The target was acyl carrier protein from Bacteroidota.

Target sequence: MNEERYHQLRDIIQIYLPEDVSVTDISKESHFTNELNINSAHLVDIVLDVEDAFDIMLENEDMEQMQTVGDALDIIETKLAKK

Starting nanobody, numbered sequentially along the chain: QVQLVESGGGLVQPGGSLRLSCAASGFTFSGDDIRAMGWFRQAPGQGLEAVAAIDLRSGLTYYADSVKGRFTISRDNSKNTLYLQMNSLRAEDTAVYYCAAVAPRGRLFGGDPDYWGQGTLVTVSS

Computed backbone of the complex, before any changes:
């Protein structure tokens, strides 16, 4: 169980939430843009923050697959396993 | 000390192409001083709009939906220059285009970039 990594990811995402979305609305099934209403341009900043926090490098294919919070967590887990 | 200087703007017809350049000095793209760079634009009377970005470490790129498939961001580390190739230009692409850069832990689109160029005007008109 990667609960610690999930909490780290949620802390990053929280920075970019619009004022009308609470961090308590985040779940692994949450879509970044469709449900959390995160600006699509801010996804690049989330990727940069994730790369820094987990010391990994993400690729364009990863960003394209990253639609939900759970997708992002799976990508992080995969990149960490390959370090 | 860090300077970003845009060039390549001008008047172009709809459907035409332009290539913008952003010559960087005071750091190298291969170094650790700057994590990411991007292009913004501002049409007259409008706010700043994110256009494209590149992660200088990973090479990951981002494009706004309005420019996907038409614009390409790239860089040449040996020339320390960022590029924006703009194809299939439309009237709504008319704007001043700005190059911007962020140091590590900086935010490119979700905050205020650390460094900005002076801007270069692109006018798309028949």
């Amino acid at each position: 169980m990667n609960e610690e990594r999930y909490h780290q990811l949620r802390d990053i995402i929280q920075i970019y939430l619009p004022e009308d979305v609470s961090v308590t609305d985040i779940s692994k099934e949450s879509h970044f843009t469709n449900e959390l209403n995160i600006n699509s341009a801010h996804l690049v900043d989330i990727v940069l923050d994730v790369e820094d926090a987990f010391d990994i490098m993400l690729e364009n294919e990863d960003m394209e697959q990253m639609q939900t919070v759970g997708d992002a967590l799976d990508i992080i887990e995969t990149k960490l396993a390959k370090k | 000390q860090v300077q970003l200087v845009e060039s390549g703007g001008g008047l172009v017809q709809p459907g035409g192409s332009l290539r913008l350049s952003c010559a960087a000095s005071g750091f190298t793209f291969s170094g650790d001083d700057i994590r990411a760079m991007g292009w913004f634009r501002q049409a007259p009377g409008q706010g700043l709009e994110a256009v494209a970005a590149i992660d200088l470490r990973s090479g990951l790129t981002y494009y706004a939906d309005s420019v996907k498939g038409r614009f390409t961001i790239s860089r040449d580390n040996s020339k320390n220059t960022l590029y924006l190739q703009m194809n299939s230009l439309r009237a709504e692409d008319t704007a001043v285009y700005y190059c911007a850069a962020v140091a590590p832990r900086g935010r490119l689109f979700g905050g205020d970039p650390d460094y900005w160029g002076q801007g270069t005007l692109v006018t798309v008109s028949s």

All structures and outcomes here were computed, and none was confirmed by experiment.

When the binder's D went to G at position 55 in trial 1, predicted binding stayed about where it was. This CDR2 aspartate had rested against target L48, close to the like-charged E51. Glycine removed that charge but only grazed L48, so gain and loss may have cancelled. The starting design remained the parent, the basis for the next mutation.

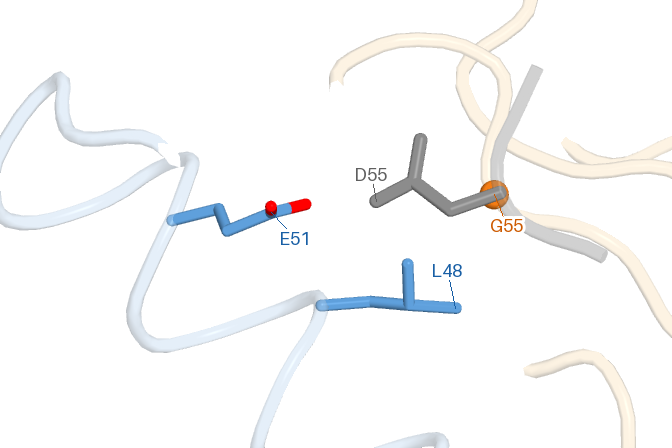
D to G at position 55 near target L48 and E51, with the old side chain gray, the new orange and target residues blue. Only one of the repeated predictions is pictured each time, with dashes for its possible hydrogen bonds; some don't hold up in repeat predictions, and the text doesn't count them.

Trial 2, F to L at position 109, was predicted to be strongly unfavorable. In CDR3, the phenylalanine had packed against target A41 and V44 while its backbone hydrogen-bonded to H42 and D45. With the smaller leucine, the binder could not be placed reliably.

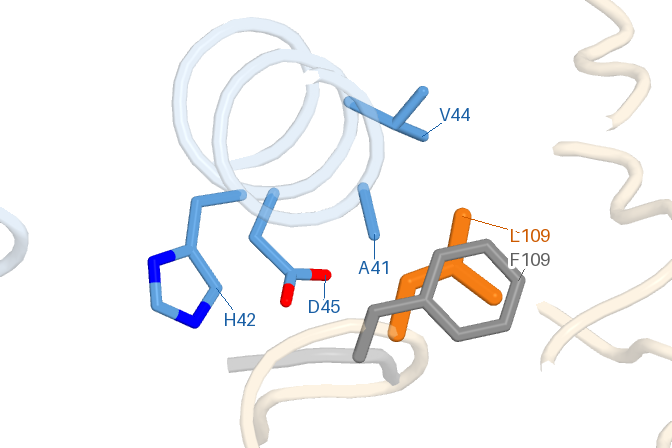
F to L at position 109, with target A41, H42, V44 and D45.

With F to R at position 109 in trial 3, the binder was expected to bind far worse. Again no trustworthy pose emerged. A flexible, charged side chain was probably a poor match for nonpolar target A41 and V44.

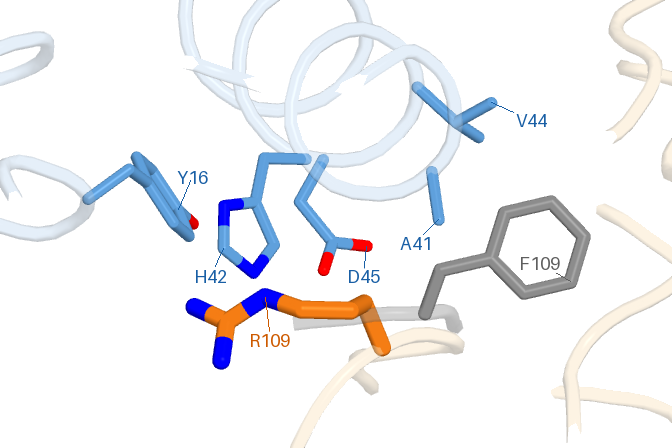
F to R at position 109, with target Y16, A41, H42, V44 and D45.

Trial 4 changed L to Y at position 60. It helped predicted binding, and this design became the parent. The CDR2 tyrosine kept leucine's contacts with target E59, N60 and M63, gave up L58, and reached the helical V44 and V47. The larger ring likely covered more hydrophobic surface. Binder R107 also gained a hydrogen bond to target Y16.

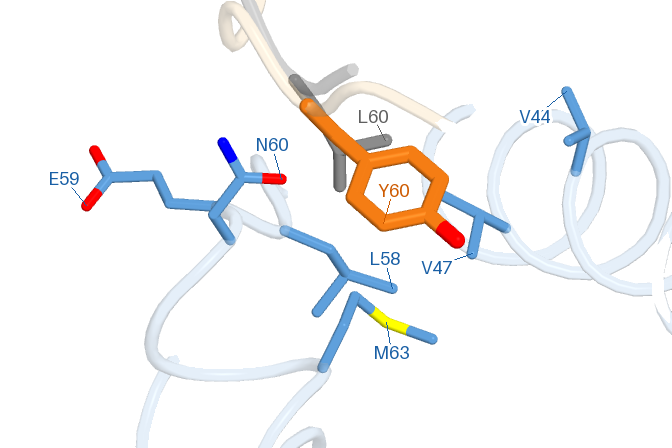
L to Y at position 60, with target V44, V47, L58, E59, N60 and M63.

When it came to Y to L at position 62 in trial 5, modelled binding got much worse. The CDR2 tyrosine had lain against target S40, A41 and V44, whereas leucine met L43, V44 and M63. Binder D55 also lost target L48, and new polar contacts elsewhere apparently did not compensate.

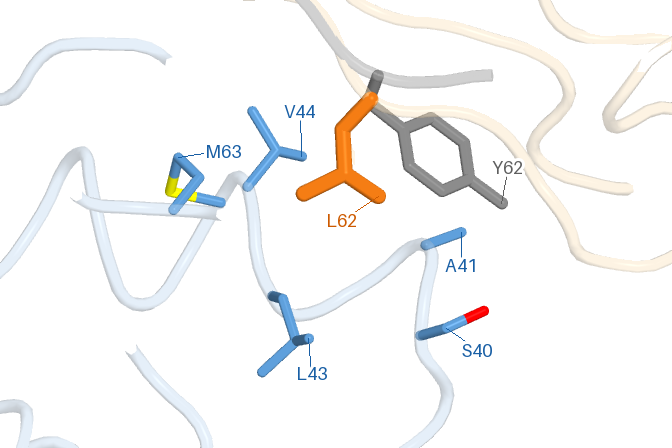
Y to L at position 62, with target S40, A41, L43, V44 and M63.

Trial 6, D to Y at position 55 with Y to I at position 62, was computed to be highly unfavorable. Y55 spread over target V44, V47, L48 and M63 and hydrogen-bonded to E51, while I62 exchanged target S40 for L43. The pose shifted, and binder Y60 lost target V44. The new ring may have competed with Y60, but neither mutation was tested alone.

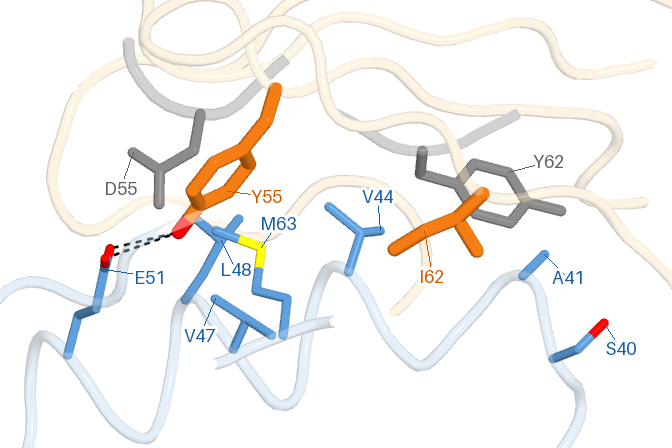
D to Y at position 55 and Y to I at position 62, with target A41, V44, V47, L48 and E51.

With F to L at position 109 repeated on the Y60 parent in trial 7, predicted binding was far weaker. Phenylalanine's packing against target A41 and V44 again gave way to an uncertain placement, suggesting that hydrophobicity without the ring's size and shape was not enough.

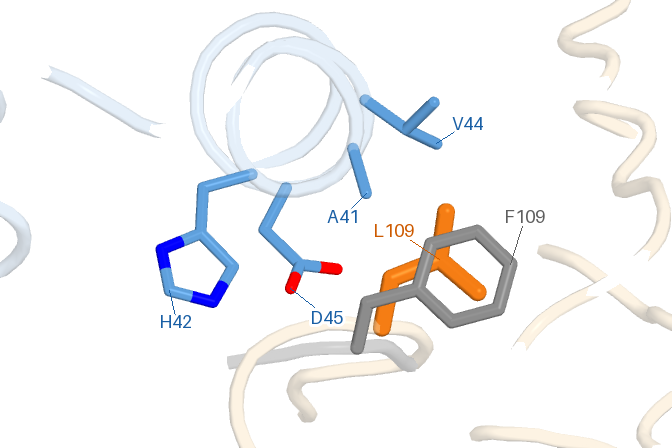
F to L at position 109, with target A41, H42, V44 and D45.

Trial 8 changed Y to M at position 60. It hurt modelled binding. Methionine held on to target N60 and M63 but lost V44, V47 and E59, and binder A36 and D55 came away from target L48. A slender chain seemed unable to span helix and loop as the ring had.

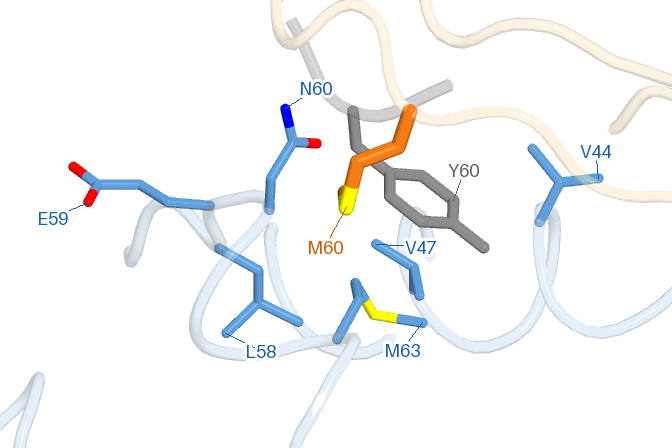
Y to M at position 60, with target V44, V47, E59, N60 and M63.

When R went to N at position 57 in trial 9, predicted binding got worse. The CDR2 arginine had only brushed target E51 and M57, and asparagine brushed M57 alone. Such light contacts explained little, though a positive charge may have suited this acidic target at longer range.

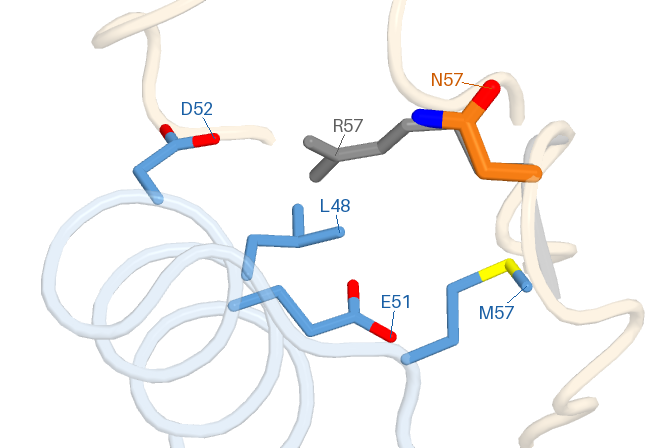
R to N at position 57, with target L48, E51, D52 and M57.

Trial 10, D to R at position 55 with Y to L at position 60, was very unfavorable in the prediction. R55 kept the contact with target L48 and formed salt bridges to E51 and D52, while L60 no longer reached target V44. The pair undid the earlier gain at position 60, and complementary charges did not rescue it.

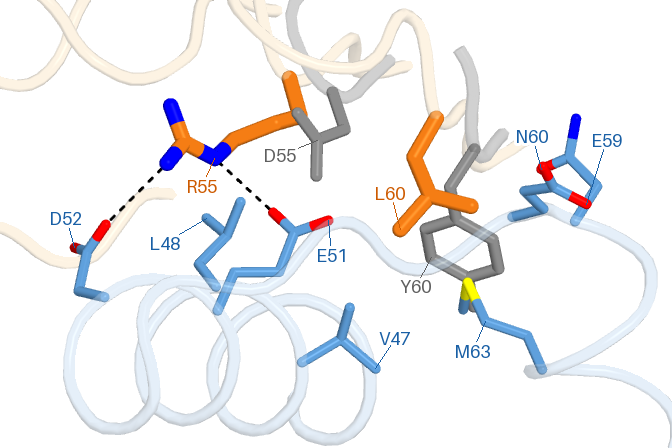
D to R at position 55 and Y to L at position 60, with target V47, L48, E51, D52 and M63.

With Y to L at position 60 and G to S at position 110 in trial 11, the binder was expected to bind worse. Leucine lost target V44 and V47. In CDR3, serine added packing against target Y16 and H42 and another hydrogen bond to D45. Losing the tyrosine could have accounted for the decline, leaving serine's own effect unclear.

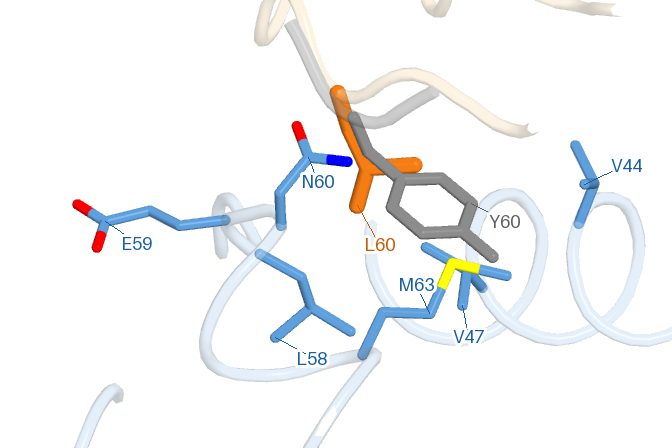
Y to L at position 60, with target V44, V47, L58, E59, N60 and M63.

Trial 12 changed S to Y at position 58. It hurt predicted binding badly. The CDR2 serine had hydrogen-bonded to the backbone of target L58, and the variant yielded no dependable pose. There was probably too little room for a ring beside that loop.

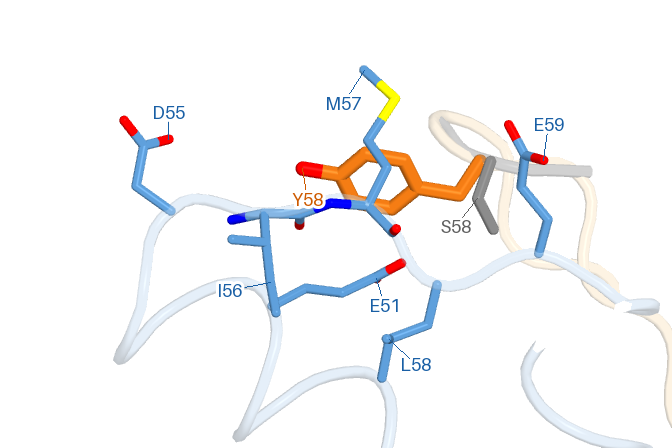
S to Y at position 58, laid onto the parent's pose, with target E51, M57, L58 and E59.

When it came to A to R at position 53 in trial 13, computed binding got far worse. The small CDR2 alanine had sat against target V44, and with arginine the binder's placement became unreliable. A long, charged side chain presumably could not fit this nonpolar contact.

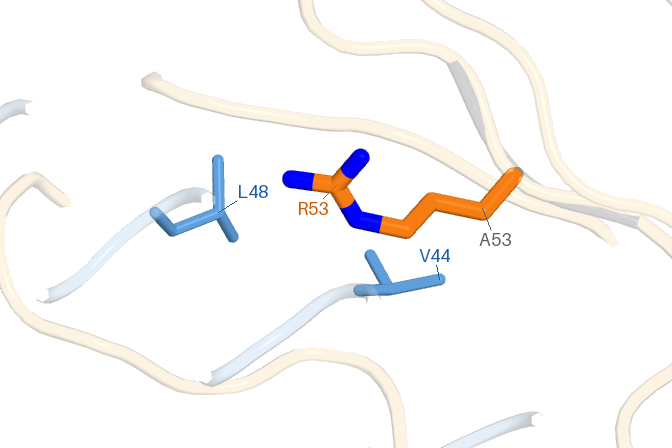
A to R at position 53, laid onto the parent's pose, with target V44 and L48.

Trial 14, R to N at position 107, was predicted to be unfavorable. The CDR3 arginine had both packed against and hydrogen-bonded to target Y16. Asparagine kept a hydrogen bond there but leaned on target D45 instead. Arginine's reach, its charge or both may have mattered.

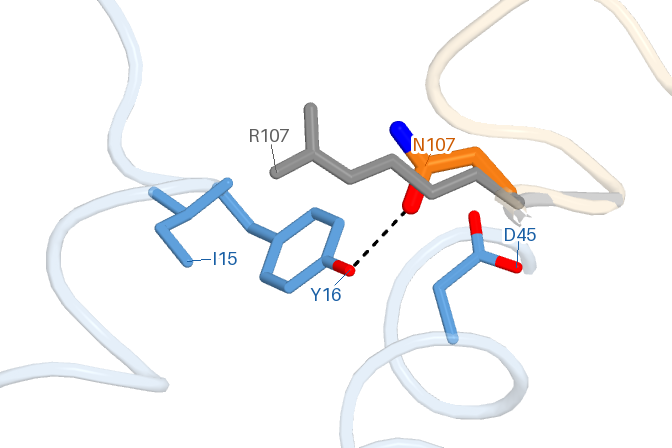
R to N at position 107, with target I15, Y16 and D45.

With Y to N at position 60 in trial 15, modelled binding was weaker. The asparagine hydrogen-bonded to the backbone of target L58 and N60 but gave up packing against V44, V47 and E59. As with methionine, the result suggested that covering the two valines mattered, and added hydrogen bonds were no substitute.

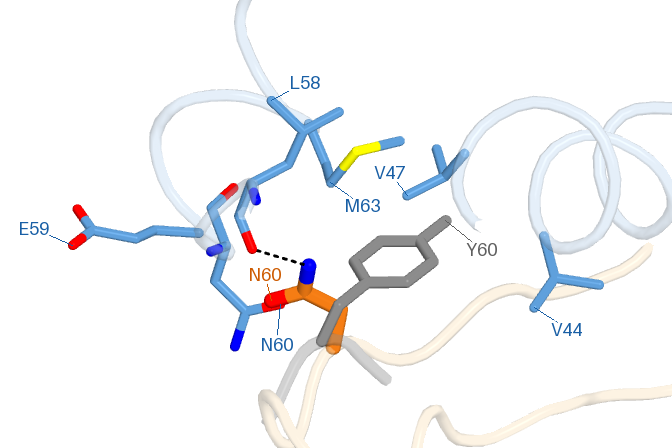
Y to N at position 60, with target V44, V47, L58, E59, N60 and M63.

Trial 16 changed G to A at position 110. It helped predicted binding and joined Y60 in a new parent. Alanine preserved the backbone hydrogen bond to target D45 and added packing against Y16, H42 and D45, while binder R107 gained a salt bridge to target D49. The methyl group likely filled a small gap and may have steadied CDR3.

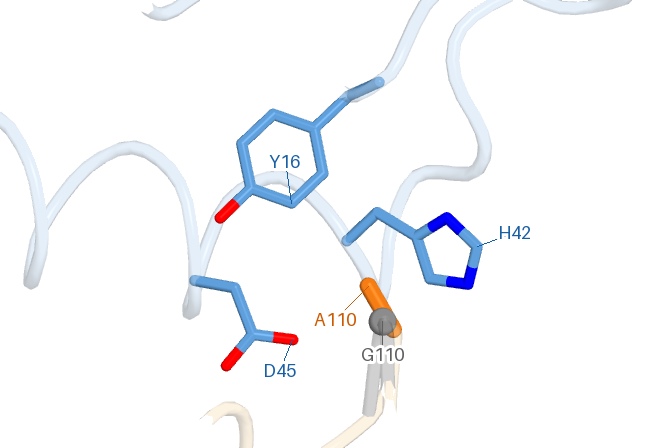
G to A at position 110, with target Y16, H42 and D45.

When Y to L at position 62 was tried on this parent in trial 17, computed binding got much worse. Leucine again traded target S40 and A41 for L43. Binder T61 also lost a hydrogen bond to target N60, and binder A110 lost target H42, so the disturbance appeared to spread.

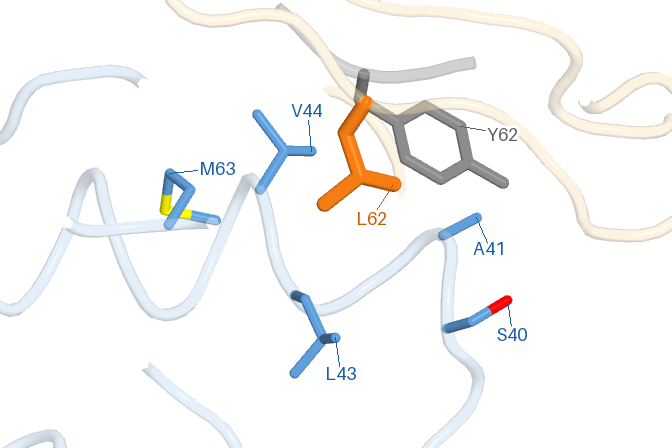
Y to L at position 62, with target S40, A41, L43, V44 and M63.

Trial 18, D to N at position 55, was modelled as strongly unfavorable. Asparagine replaced the like-charge pairing with a hydrogen bond to target E51 but left L48. Binder Y60 lost target V47, and binder T61 lost a hydrogen bond to target N60. Since glycine had been tolerated earlier, these rearrangements were a likelier cause than the missing charge.

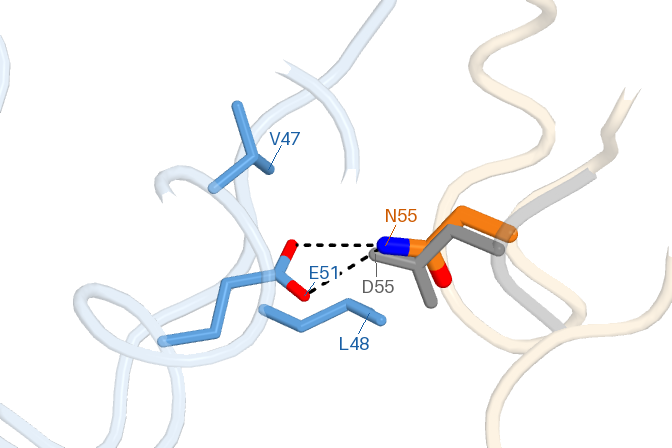
D to N at position 55, with target V47, L48 and E51.

With R to Y at position 35 and Y to L at position 62 in trial 19, the binder was expected to bind better, and both mutations were kept. The CDR1 arginine had packed against target L48 and formed a salt bridge to D52, whereas tyrosine only skimmed them. L62 met target A41, L43 and V44. Leucine alone had fared far worse on the same parent, so Y35 made the difference in that setting, although it was never tested beside Y62. The contacts did not fully explain the reversal, but keeping target A41 may have contributed.

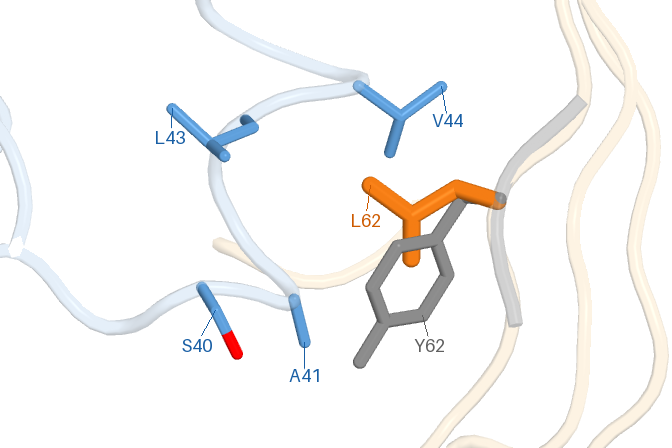
Y to L at position 62, with target S40, A41, L43 and V44.

The best design overall came from trial 19 and carried Y35, Y60, L62 and A110. It was predicted to bind far better than the starting nanobody, with a confidently modelled interface.

Final sequence: QVQLVESGGGLVQPGGSLRLSCAASGFTFSGDDIYAMGWFRQAPGQGLEAVAAIDLRSGYTLYADSVKGRFTISRDNSKNTLYLQMNSLRAEDTAVYYCAAVAPRGRLFAGDPDYWGQGTLVTVSS

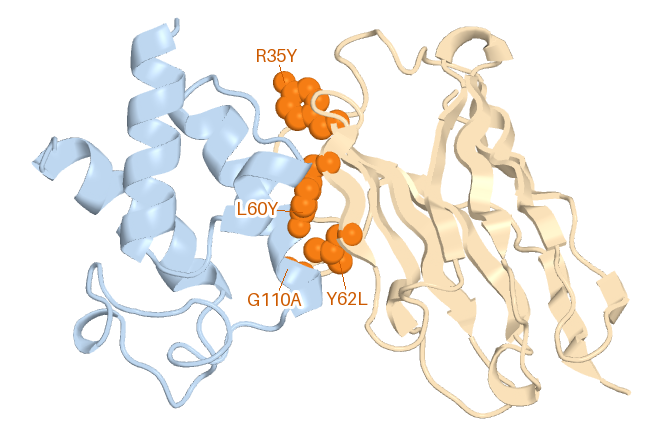
The whole final complex, with the target pale blue, the binder pale orange and the side chains that differ from the start as orange spheres.

Overall, the predictions favored a binder that covered the target's nonpolar helical surface at A41, V44, V47 and L48. Aromatic rings did best at binder positions 109 and 60, with phenylalanine over target A41 and V44 and tyrosine bridging both valines to N60 and M63. Small side chains suited other sites: alanine at 53, serine at 58, and alanine at 110, where the CDR3 backbone hydrogen-bonded to target D45. Arginine was preferred to asparagine at 57 and at 107, the latter reaching target Y16 and D49. Position 62 accepted leucine only alongside tyrosine at 35.

The predictions argued against bulky residues at binder positions 53 and 58, and against removing the rings at 60 and 109. At position 55, aspartate or glycine served, while every variant that added a hydrogen bond or salt bridge from there to target E51 fared far worse. New polar contacts were generally a poor trade when they cost packing against the target's helix.